Engineer: The target is a GatB/YqeY domain-containing protein from the Microgenomates group.

Target sequence: MLSADRIKAEMVAAMKSGDALKVSVLRMLISALGYKQIDVQRDLTDEDVTVVVQNEAKKRREAIESFAKAGRTESVAKEKRELEILQAYLPK

Starting nanobody, numbered sequentially along the chain: QVKLEESGGGLVQAGGSLRLSCAASERRSRILASAWFRQAPGAEREFVAVILSGLGFTYYADSVKGRFTISRDNAKVTVYLQMNNLKREDTAVYFCAVSKQFTFSTDPDEYDYWGQGTQVTVSS

This is the structural model for those sequences.
Amino acid sequence: MLSADRIKAEMVAAMKSGDALKVSVLRMLISALGYKQIDVQRDLTDEDVTVVVQNEAKKRREAIESFAKAGRTESVAKEKRELEILQAYLPK
Amino acid sequence: QVKLEESGGGLVQAGGSLRLSCAASERRSRILASAWFRQAPGAEREFVAVILSGLGFTYYADSVKGRFTISRDNAKVTVYLQMNNLKREDTAVYFCAVSKQFTFSTDPDEYDYWGQGTQVTVSS
Repeated sequence: MLSADRIKAEMVAAMKSGDALKVSVLRMLISALGYKQIDVQRDLTDEDVTVVVQNEAKKRREAIESFAKAGRTESVAKEKRELEILQAYLPK
Repeated sequence: QVKLEESGGGLVQAGGSLRLSCAASERRSRILASAWFRQAPGAEREFVAVILSGLGFTYYADSVKGRFTISRDNAKVTVYLQMNNLKREDTAVYFCAVSKQFTFSTDPDEYDYWGQGTQVTVSS
């Protein structure tokens, strides 16, 4: 199964289960993938999907570091939950 | 600013097929999501199907999955709904809706532009 197809399937499952945070994260990820596809003007490969997910995960790691320095503990917790969702789509 | 023109509706016997078309007014529109909704008399407007530009992701209401197929042409000018094995409960006005965002959603409020609707009537 292509990585993009898996992301779509899990978005649908999250919608049906009412998992609001996962829906929000996967909606953002689907949008990032859509814009990547427009940029490259070809079907996305699994490597393309990995790069997009890596970039989104990096943003969360940087946000976590910044919020932690500022003592913003609730924001850190939110970014960590989002990072966990994104990490599911990265190679181990 | 996007005008949508639906066509292909009509009367069909149960078990039959229809193909709906939705043409956008602008060939180079930045339409990133296209959807079909329907409304039966006395009912709320309900989601039927959505397709995303680029990625080609689709999603269908459970009631139509396996019978209906949403598609679009290469130019993103026309969106289609192929309806097979039609049932009486498919009788409704069918609306085309589009968004300029990658909206993968069953919520009609997430769609920016709507067509006028085309009637589909399924007789027994």

Analyst: All structures and binding effects here are predicted by computation rather than measured in a laboratory.

Engineer: What happens to binding in the L32G/T58Q/Y59T variant?

Analyst: It likely drops sharply. In the starting binder, Leu32 in CDR1 rests against target Tyr35. In CDR2, Thr58 makes a backbone hydrogen bond to target Lys8, and Tyr59 lies against target Val12 and Lys16. The variant has no reliable pose. Shrinking two contact side chains may remove needed surface, but the edits can't be judged separately.

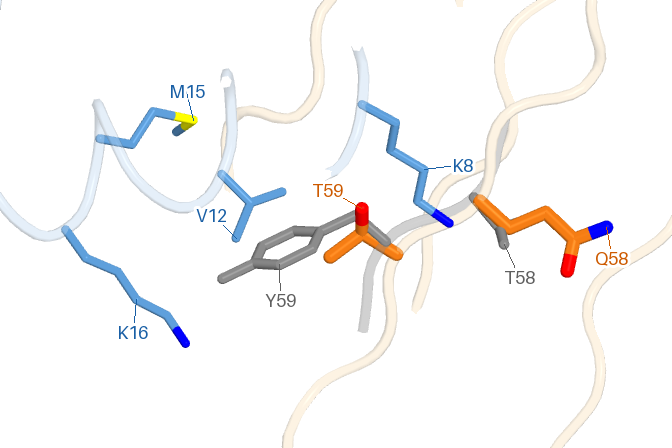
Y59T and T58Q near target Lys8, Val12, Met15 and Lys16, with old side chains gray, new ones orange and target residues blue. In every panel, a dashed line is a polar contact in that particular model; only those that persist from model to model count as bonds in the text.

Engineer: Should I expect L32P/Y59S/F102M to leave binding intact, or change it?

Analyst: Expect a large change for the worse. Besides altering binder Leu32 and Tyr59, this trial replaces Phe102 in CDR3, whose ring covers target Ser31, Gly34, Tyr35 and Ile38. No dependable complex emerges. Flexible methionine may substitute poorly for that ring, serine offers little surface, and proline could distort CDR1.

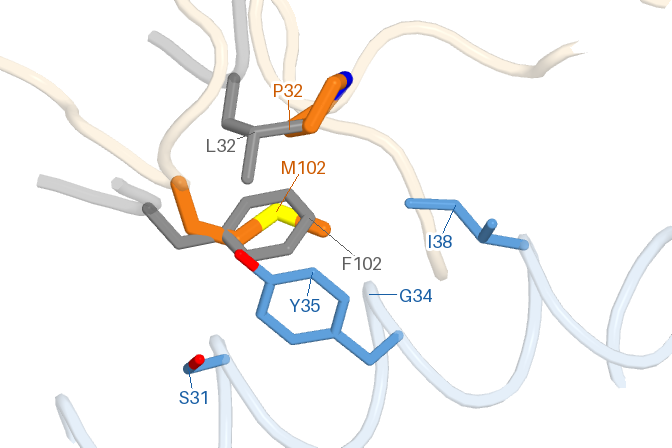
F102M and L32P beside target Ser31, Gly34, Tyr35 and Ile38.

Engineer: With E110D, would the binder hold the target more firmly?

Analyst: No, less firmly, by prediction. Glu110 in CDR3 forms a salt bridge with target Arg27. Aspartate keeps the charge but is one carbon shorter, so it may reach less well in this particular design. The variant's placement is too uncertain to confirm that.

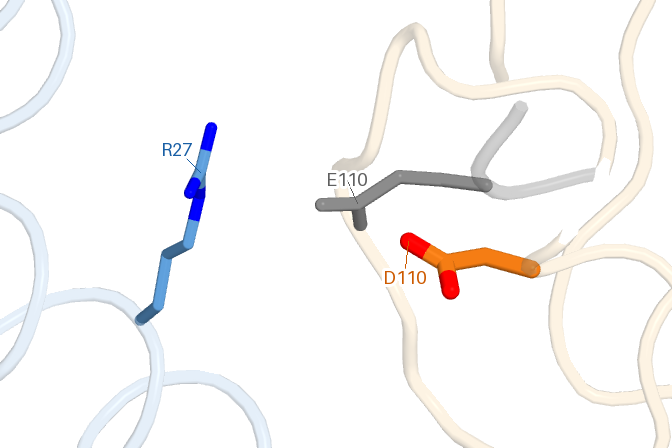
E110D with target Arg27.

Engineer: What does L52D/G54E/F102V do to binding?

Analyst: It likely falls a long way. In CDR2, Leu52 only grazes target Ile30, and Gly54 grazes target Gln37. The new contacts can't be assigned, but the trial adds two acids near a largely nonpolar surface and trades the binder's broad Phe102 ring for a small valine. Either could be costly.

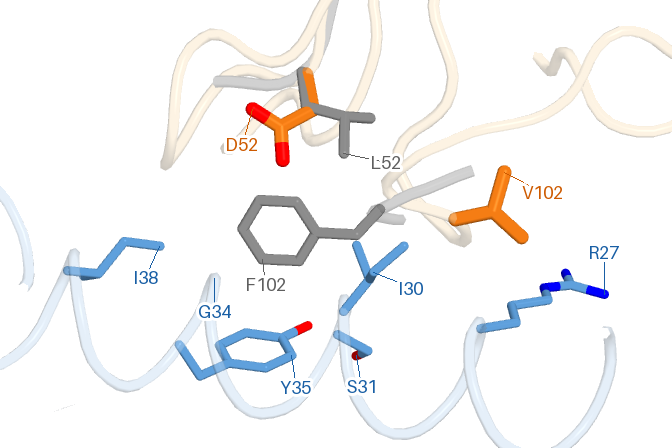
F102V and L52D laid onto the earlier design's pose, near target Ile30, Gly34, Tyr35 and Ile38.

Engineer: Does G54L leave binding as it is, or change it?

Analyst: It changes it for the better, in the prediction. Where glycine hardly reaches target Gln37, the binder's Leu54 makes a backbone hydrogen bond to it and nestles against both it and target Ile38. The added nonpolar contact seems to outweigh the loss of the salt bridge between binder Glu110 and target Arg27. This variant becomes the running best.

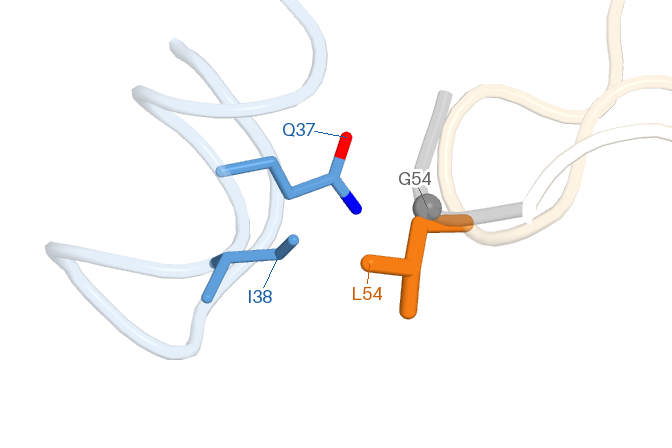
G54L beside target Gln37 and Ile38.

Engineer: Would adding F104L give a firmer hold?

Analyst: No, the predicted hold is much weaker. Phe104 in CDR3 sits against target Lys8, Met11 and Ile30, and with leucine there the binder has no convincing placement. The smaller side chain probably fills that patch less fully, which this version of the binder seems unable to afford.

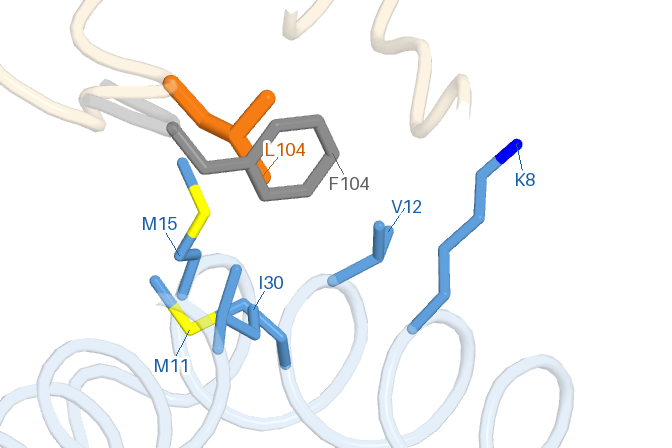
F104L among target Lys8, Met11, Val12, Met15 and Ile30.

Engineer: What happens with L32Y/L55F/F104W?

Analyst: Binding likely goes down steeply. Binder Leu32 contacts target Tyr35 and Ile38, Leu55 in CDR2 meets target Leu33 and Gly34, and binder Phe104 occupies the patch around target Met11. All three grow bulkier, so crowding is plausible, but without a trustworthy pose no single edit can be blamed.

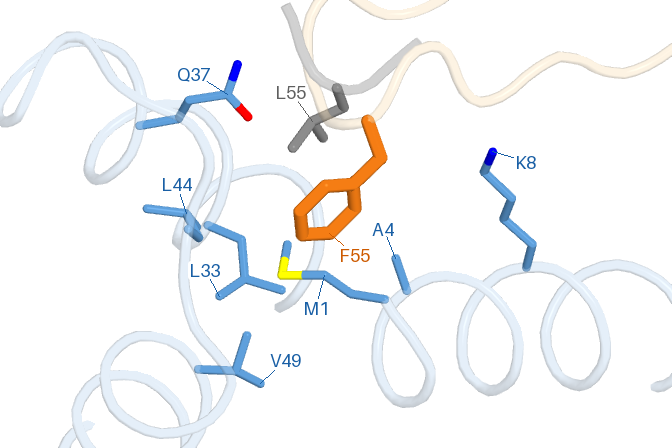
L55F with nearby target residues, including Leu33, Gln37 and Leu44.

Engineer: Should I expect R30Y/L32F/F102E to alter binding?

Analyst: Yes, expect it to be far worse. Arg30 in CDR1 leans on target Ile38, as do binder Leu32 and Phe102. The variant's contacts are unresolved. One suspect is the glutamate, which would put a charge where a ring covers an uncharged stretch of helix, though both CDR1 edits could contribute.

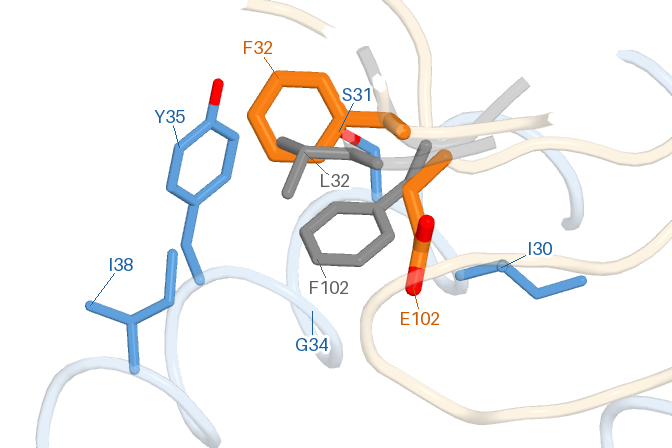
F102E and L32F near target Ser31, Gly34, Tyr35 and Ile38.

Engineer: Would L54I/F57I/E110D make the binder grip more tightly?

Analyst: No, far less tightly, as modelled, and with no settled pose. Binder Leu54 lies against target Gln37 and Ile38, Phe57 in CDR2 spans target Ala4, Lys8 and Ile30, and binder Glu110 now only brushes target Arg27. Isoleucine branches close to the backbone and may not reproduce the shape of either CDR2 contact.

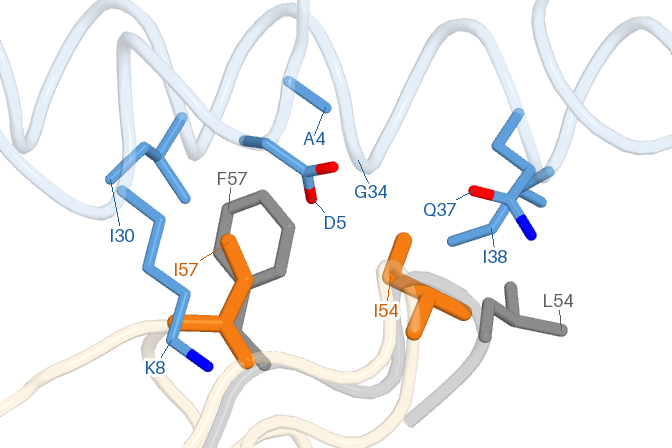
L54I and F57I with target Ala4, Lys8, Ile30, Gln37 and Ile38.

Engineer: How does binding respond to R28T/S53A/T103Y?

Analyst: It likely declines greatly, and the complex can't be placed reliably. Arg28 in CDR1, Ser53 in CDR2 and Thr103 in CDR3 have no consistent contact with the target beforehand, so the contacts don't explain this result.

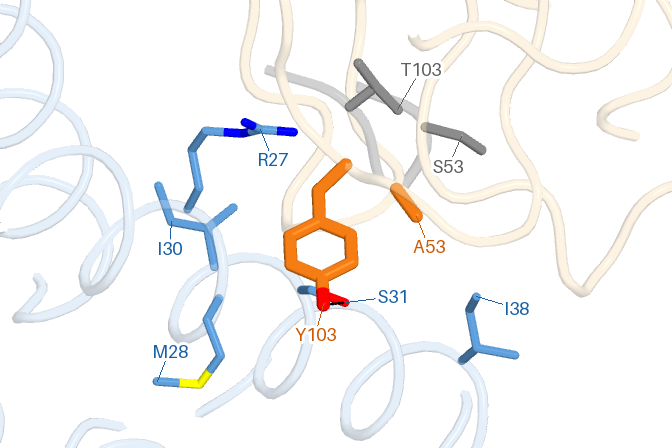
T103Y and S53A with target Arg27, Met28, Ile30, Ser31 and Ile38.

Engineer: Will L32Y/Q101E/E110D leave binding intact, or change it?

Analyst: The prediction is a change for the better. Binder Tyr32 keeps leucine's partners, target Tyr35 and Ile38, and offers them an aromatic face. Glu101 in CDR3 only skims target Tyr35, as glutamine does. Binder Asp110 restores the salt bridge to target Arg27, and binder Phe104 gains contact with target Met15.

E110D alone is unfavorable in the starting design, so its effect seems to depend on the surrounding sequence. No edit earns sole credit, and all three join G54L in the running best.

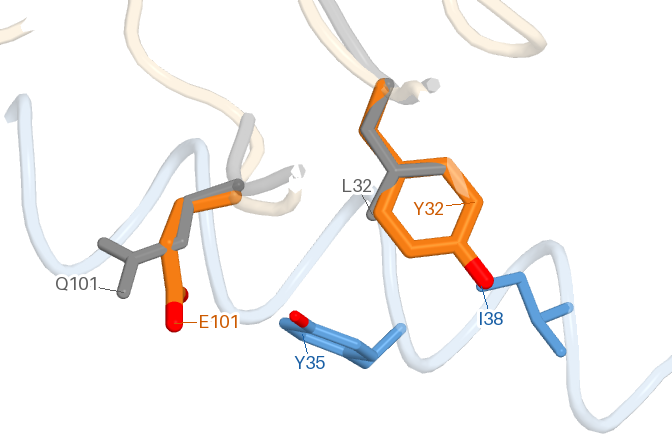
L32Y and Q101E beside target Tyr35 and Ile38.

Engineer: With Y59T alone, would the binder hold on more firmly?

Analyst: No, the computed hold is much looser. Binder Tyr59 now covers target Val12 and Met15, and the threonine variant finds no clear pose. Threonine is probably too short to cover that nonpolar pair, which fits the earlier losses in trials containing Y59T or Y59S.

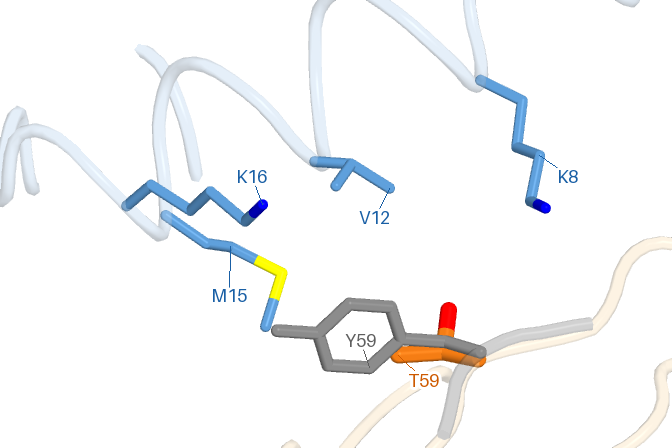
Y59T near target Lys8, Val12, Met15 and Lys16.

Engineer: What happens to binding with R28K/S53P/F104L?

Analyst: It likely stays put, and the edits aren't kept. Binder positions 28 and 53 make no lasting target contact before or after. Phe104 touches target Lys8, Met11, Met15 and Ile30, whereas leucine retains only Met11. Meanwhile, binder Leu55 picks up target Gln37.

F104L is thus tolerated here despite its earlier cost. The edits adopted since then, or its two companions, may compensate.

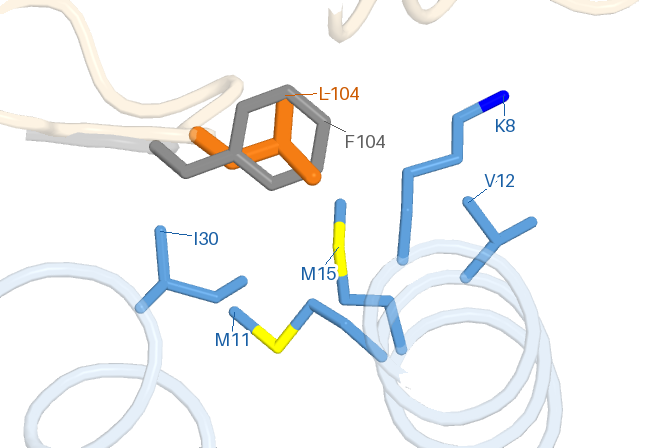
F104L with target Lys8, Met11, Val12, Met15 and Ile30.

Engineer: Should I expect K100Q/T103V/T106P to preserve binding, or shift it?

Analyst: Expect a shift for the better, and these three CDR3 edits enter the running best. Gln100 grazes target Tyr35 just as lysine does. Val103 lightly touches target Arg27 and Pro106 lightly touches target Met15, where neither threonine has a stable contact. Such faint contacts hardly explain the gain. Proline might steady the loop, but its effect isn't isolated.

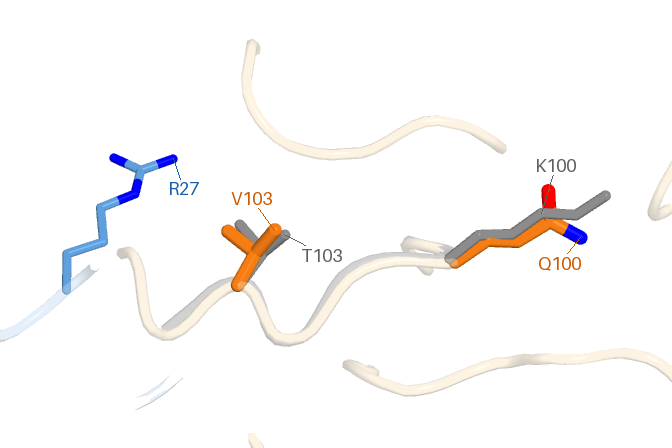
K100Q and T103V with target Arg27.

Engineer: Would S53P by itself tighten the hold?

Analyst: No, the predicted hold is about as firm as before. Neither serine nor proline at this CDR2 position engages the target consistently. Packing against target Gln37 passes from binder Leu54 to Leu55, apparently an even trade. The running best keeps Ser53.

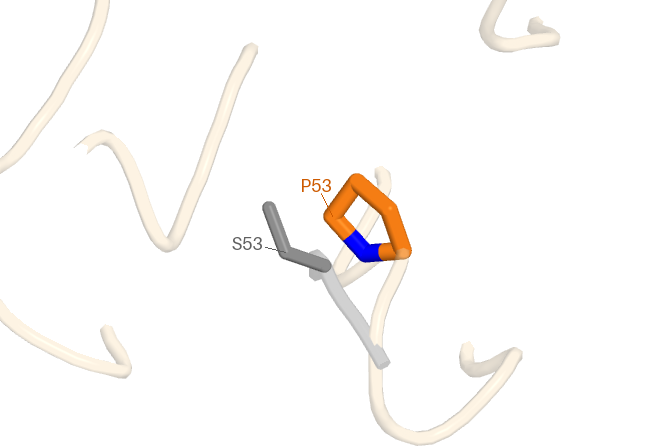
S53P, with no target residue close enough to be drawn.

Engineer: And what does R28K alone do to binding?

Analyst: It likely stays about level. Both side chains are positively charged, and neither maintains contact with the target from this CDR1 position, which probably explains the tolerance. The binder retains Arg28.

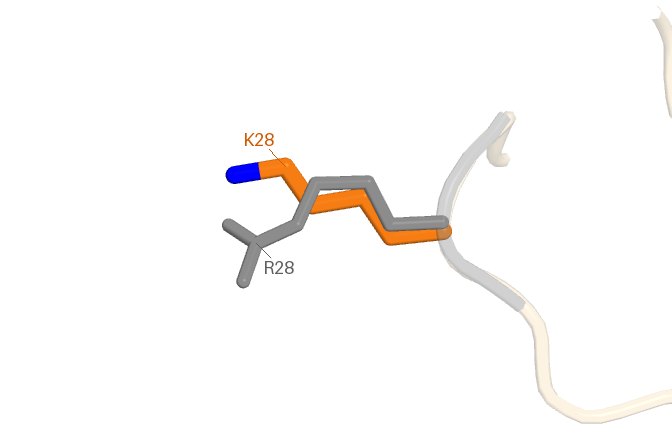
R28K, with no target residue near enough to show.

Engineer: Does L52M/F104Y/S105Y leave binding intact, or change it?

Analyst: It is predicted to make it much worse, with no credible pose. Binder Leu52 and Ser105 only brush target Ile30 and Arg27, respectively, but binder Phe104 is surrounded by target Lys8, Met11, Val12, Met15 and Ile30. Tyrosine there could bury a hydroxyl with no partner, and another ring next door could crowd CDR3. The methionine's share is unknown.

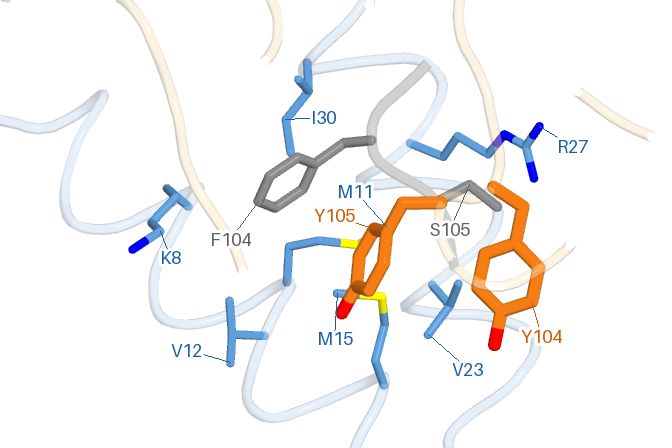
F104Y and S105Y laid onto the earlier design's pose, near target Met11, Val12, Met15, Arg27 and Ile30.

Engineer: With Y32V, would the binder hold the target more firmly?

Analyst: No, less firmly, according to the prediction. Binder Tyr32 lies against target Tyr35 and Ile38, while valine keeps no regular contact. Since leucine also reaches both, this CDR1 position seems to need a side chain long enough to span the gap.

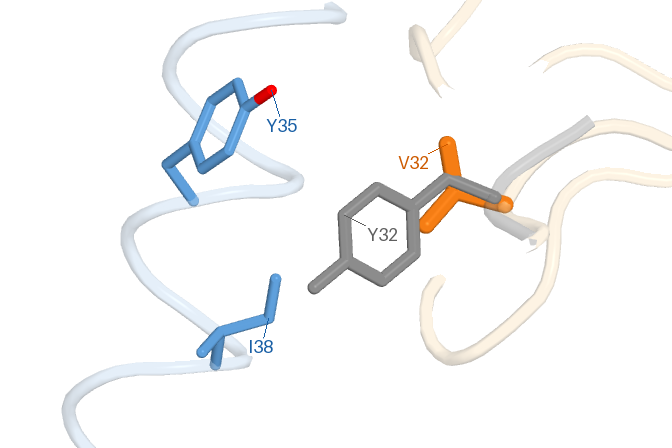
Y32V beside target Tyr35 and Ile38.

Engineer: What happens to binding in the L54V/Y59N/V103I variant?

Analyst: It likely goes down. Binder Val54 touches target Gly34 and Gln37, but lacks leucine's backbone hydrogen bond and its contact with target Ile38. Binder Asn59 keeps target Val12 and loses Met15, while Ile103, like valine, only skims target Arg27. Binder Leu55 gains packing and a backbone hydrogen bond with target Gln37, but binder Phe104 loses target Val12. Reduced nonpolar coverage is a plausible cause, and the running best stands.

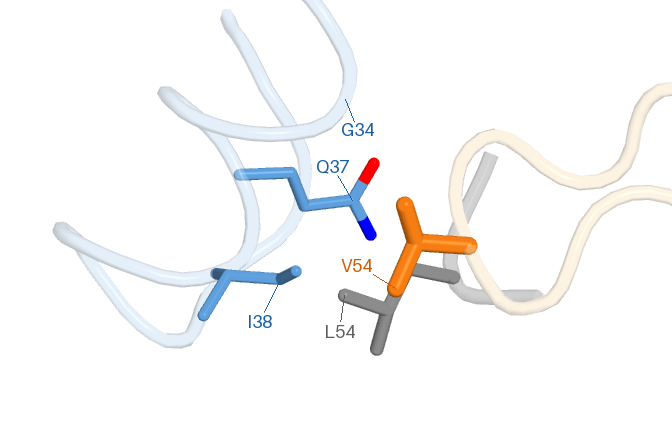
L54V with target Gly34, Gln37 and Ile38.

Engineer: Which design comes out best overall?

Analyst: The one carrying L32Y/G54L/K100Q/Q101E/T103V/T106P/E110D. It is predicted to bind far better than the start, and its interface is modelled with confidence.

Final sequence: QVKLEESGGGLVQAGGSLRLSCAASERRSRIYASAWFRQAPGAEREFVAVILSLLGFTYYADSVKGRFTISRDNAKVTVYLQMNNLKREDTAVYFCAVSQEFVFSPDPDDYDYWGQGTQVTVSS

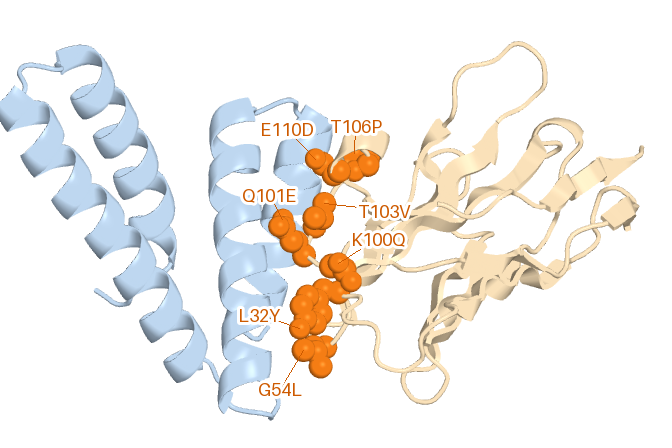
The whole final complex, with the target pale blue, the binder pale orange and side chains that differ from the start as orange spheres.

Engineer: So what does this target want from a binder?

Analyst: The predictions favor large nonpolar and aromatic side chains over two helical surfaces. On one, binder Phe102 covers target Ser31, Gly34, Tyr35 and Ile38, and binder Tyr32 shares the last two. Binder Leu55 meets target Leu33 and Gly34. Leu54, the only edit to improve predicted binding alone, adds packing against target Gln37 and Ile38 and a backbone hydrogen bond.

On the other surface, binder Phe57, Tyr59 and Phe104 together cover target Ala4, Lys8, Met11, Val12 and Met15, with both phenylalanines also reaching target Ile30. Polar contacts complete the site: binder Thr58 makes a backbone hydrogen bond to target Lys8, binder Asp110 pairs with target Arg27, and framework Asp62 pairs with target Lys16, although the binder's Lys65 puts a like charge near that lysine.

The predictions argue against short side chains at binder positions 32 and 59. They favor keeping phenylalanine at 104, where leucine is tolerated in only one setting. Replacing Phe102, Phe57 or Leu55, or enlarging Phe104, also looks risky, though that evidence comes only from combined edits.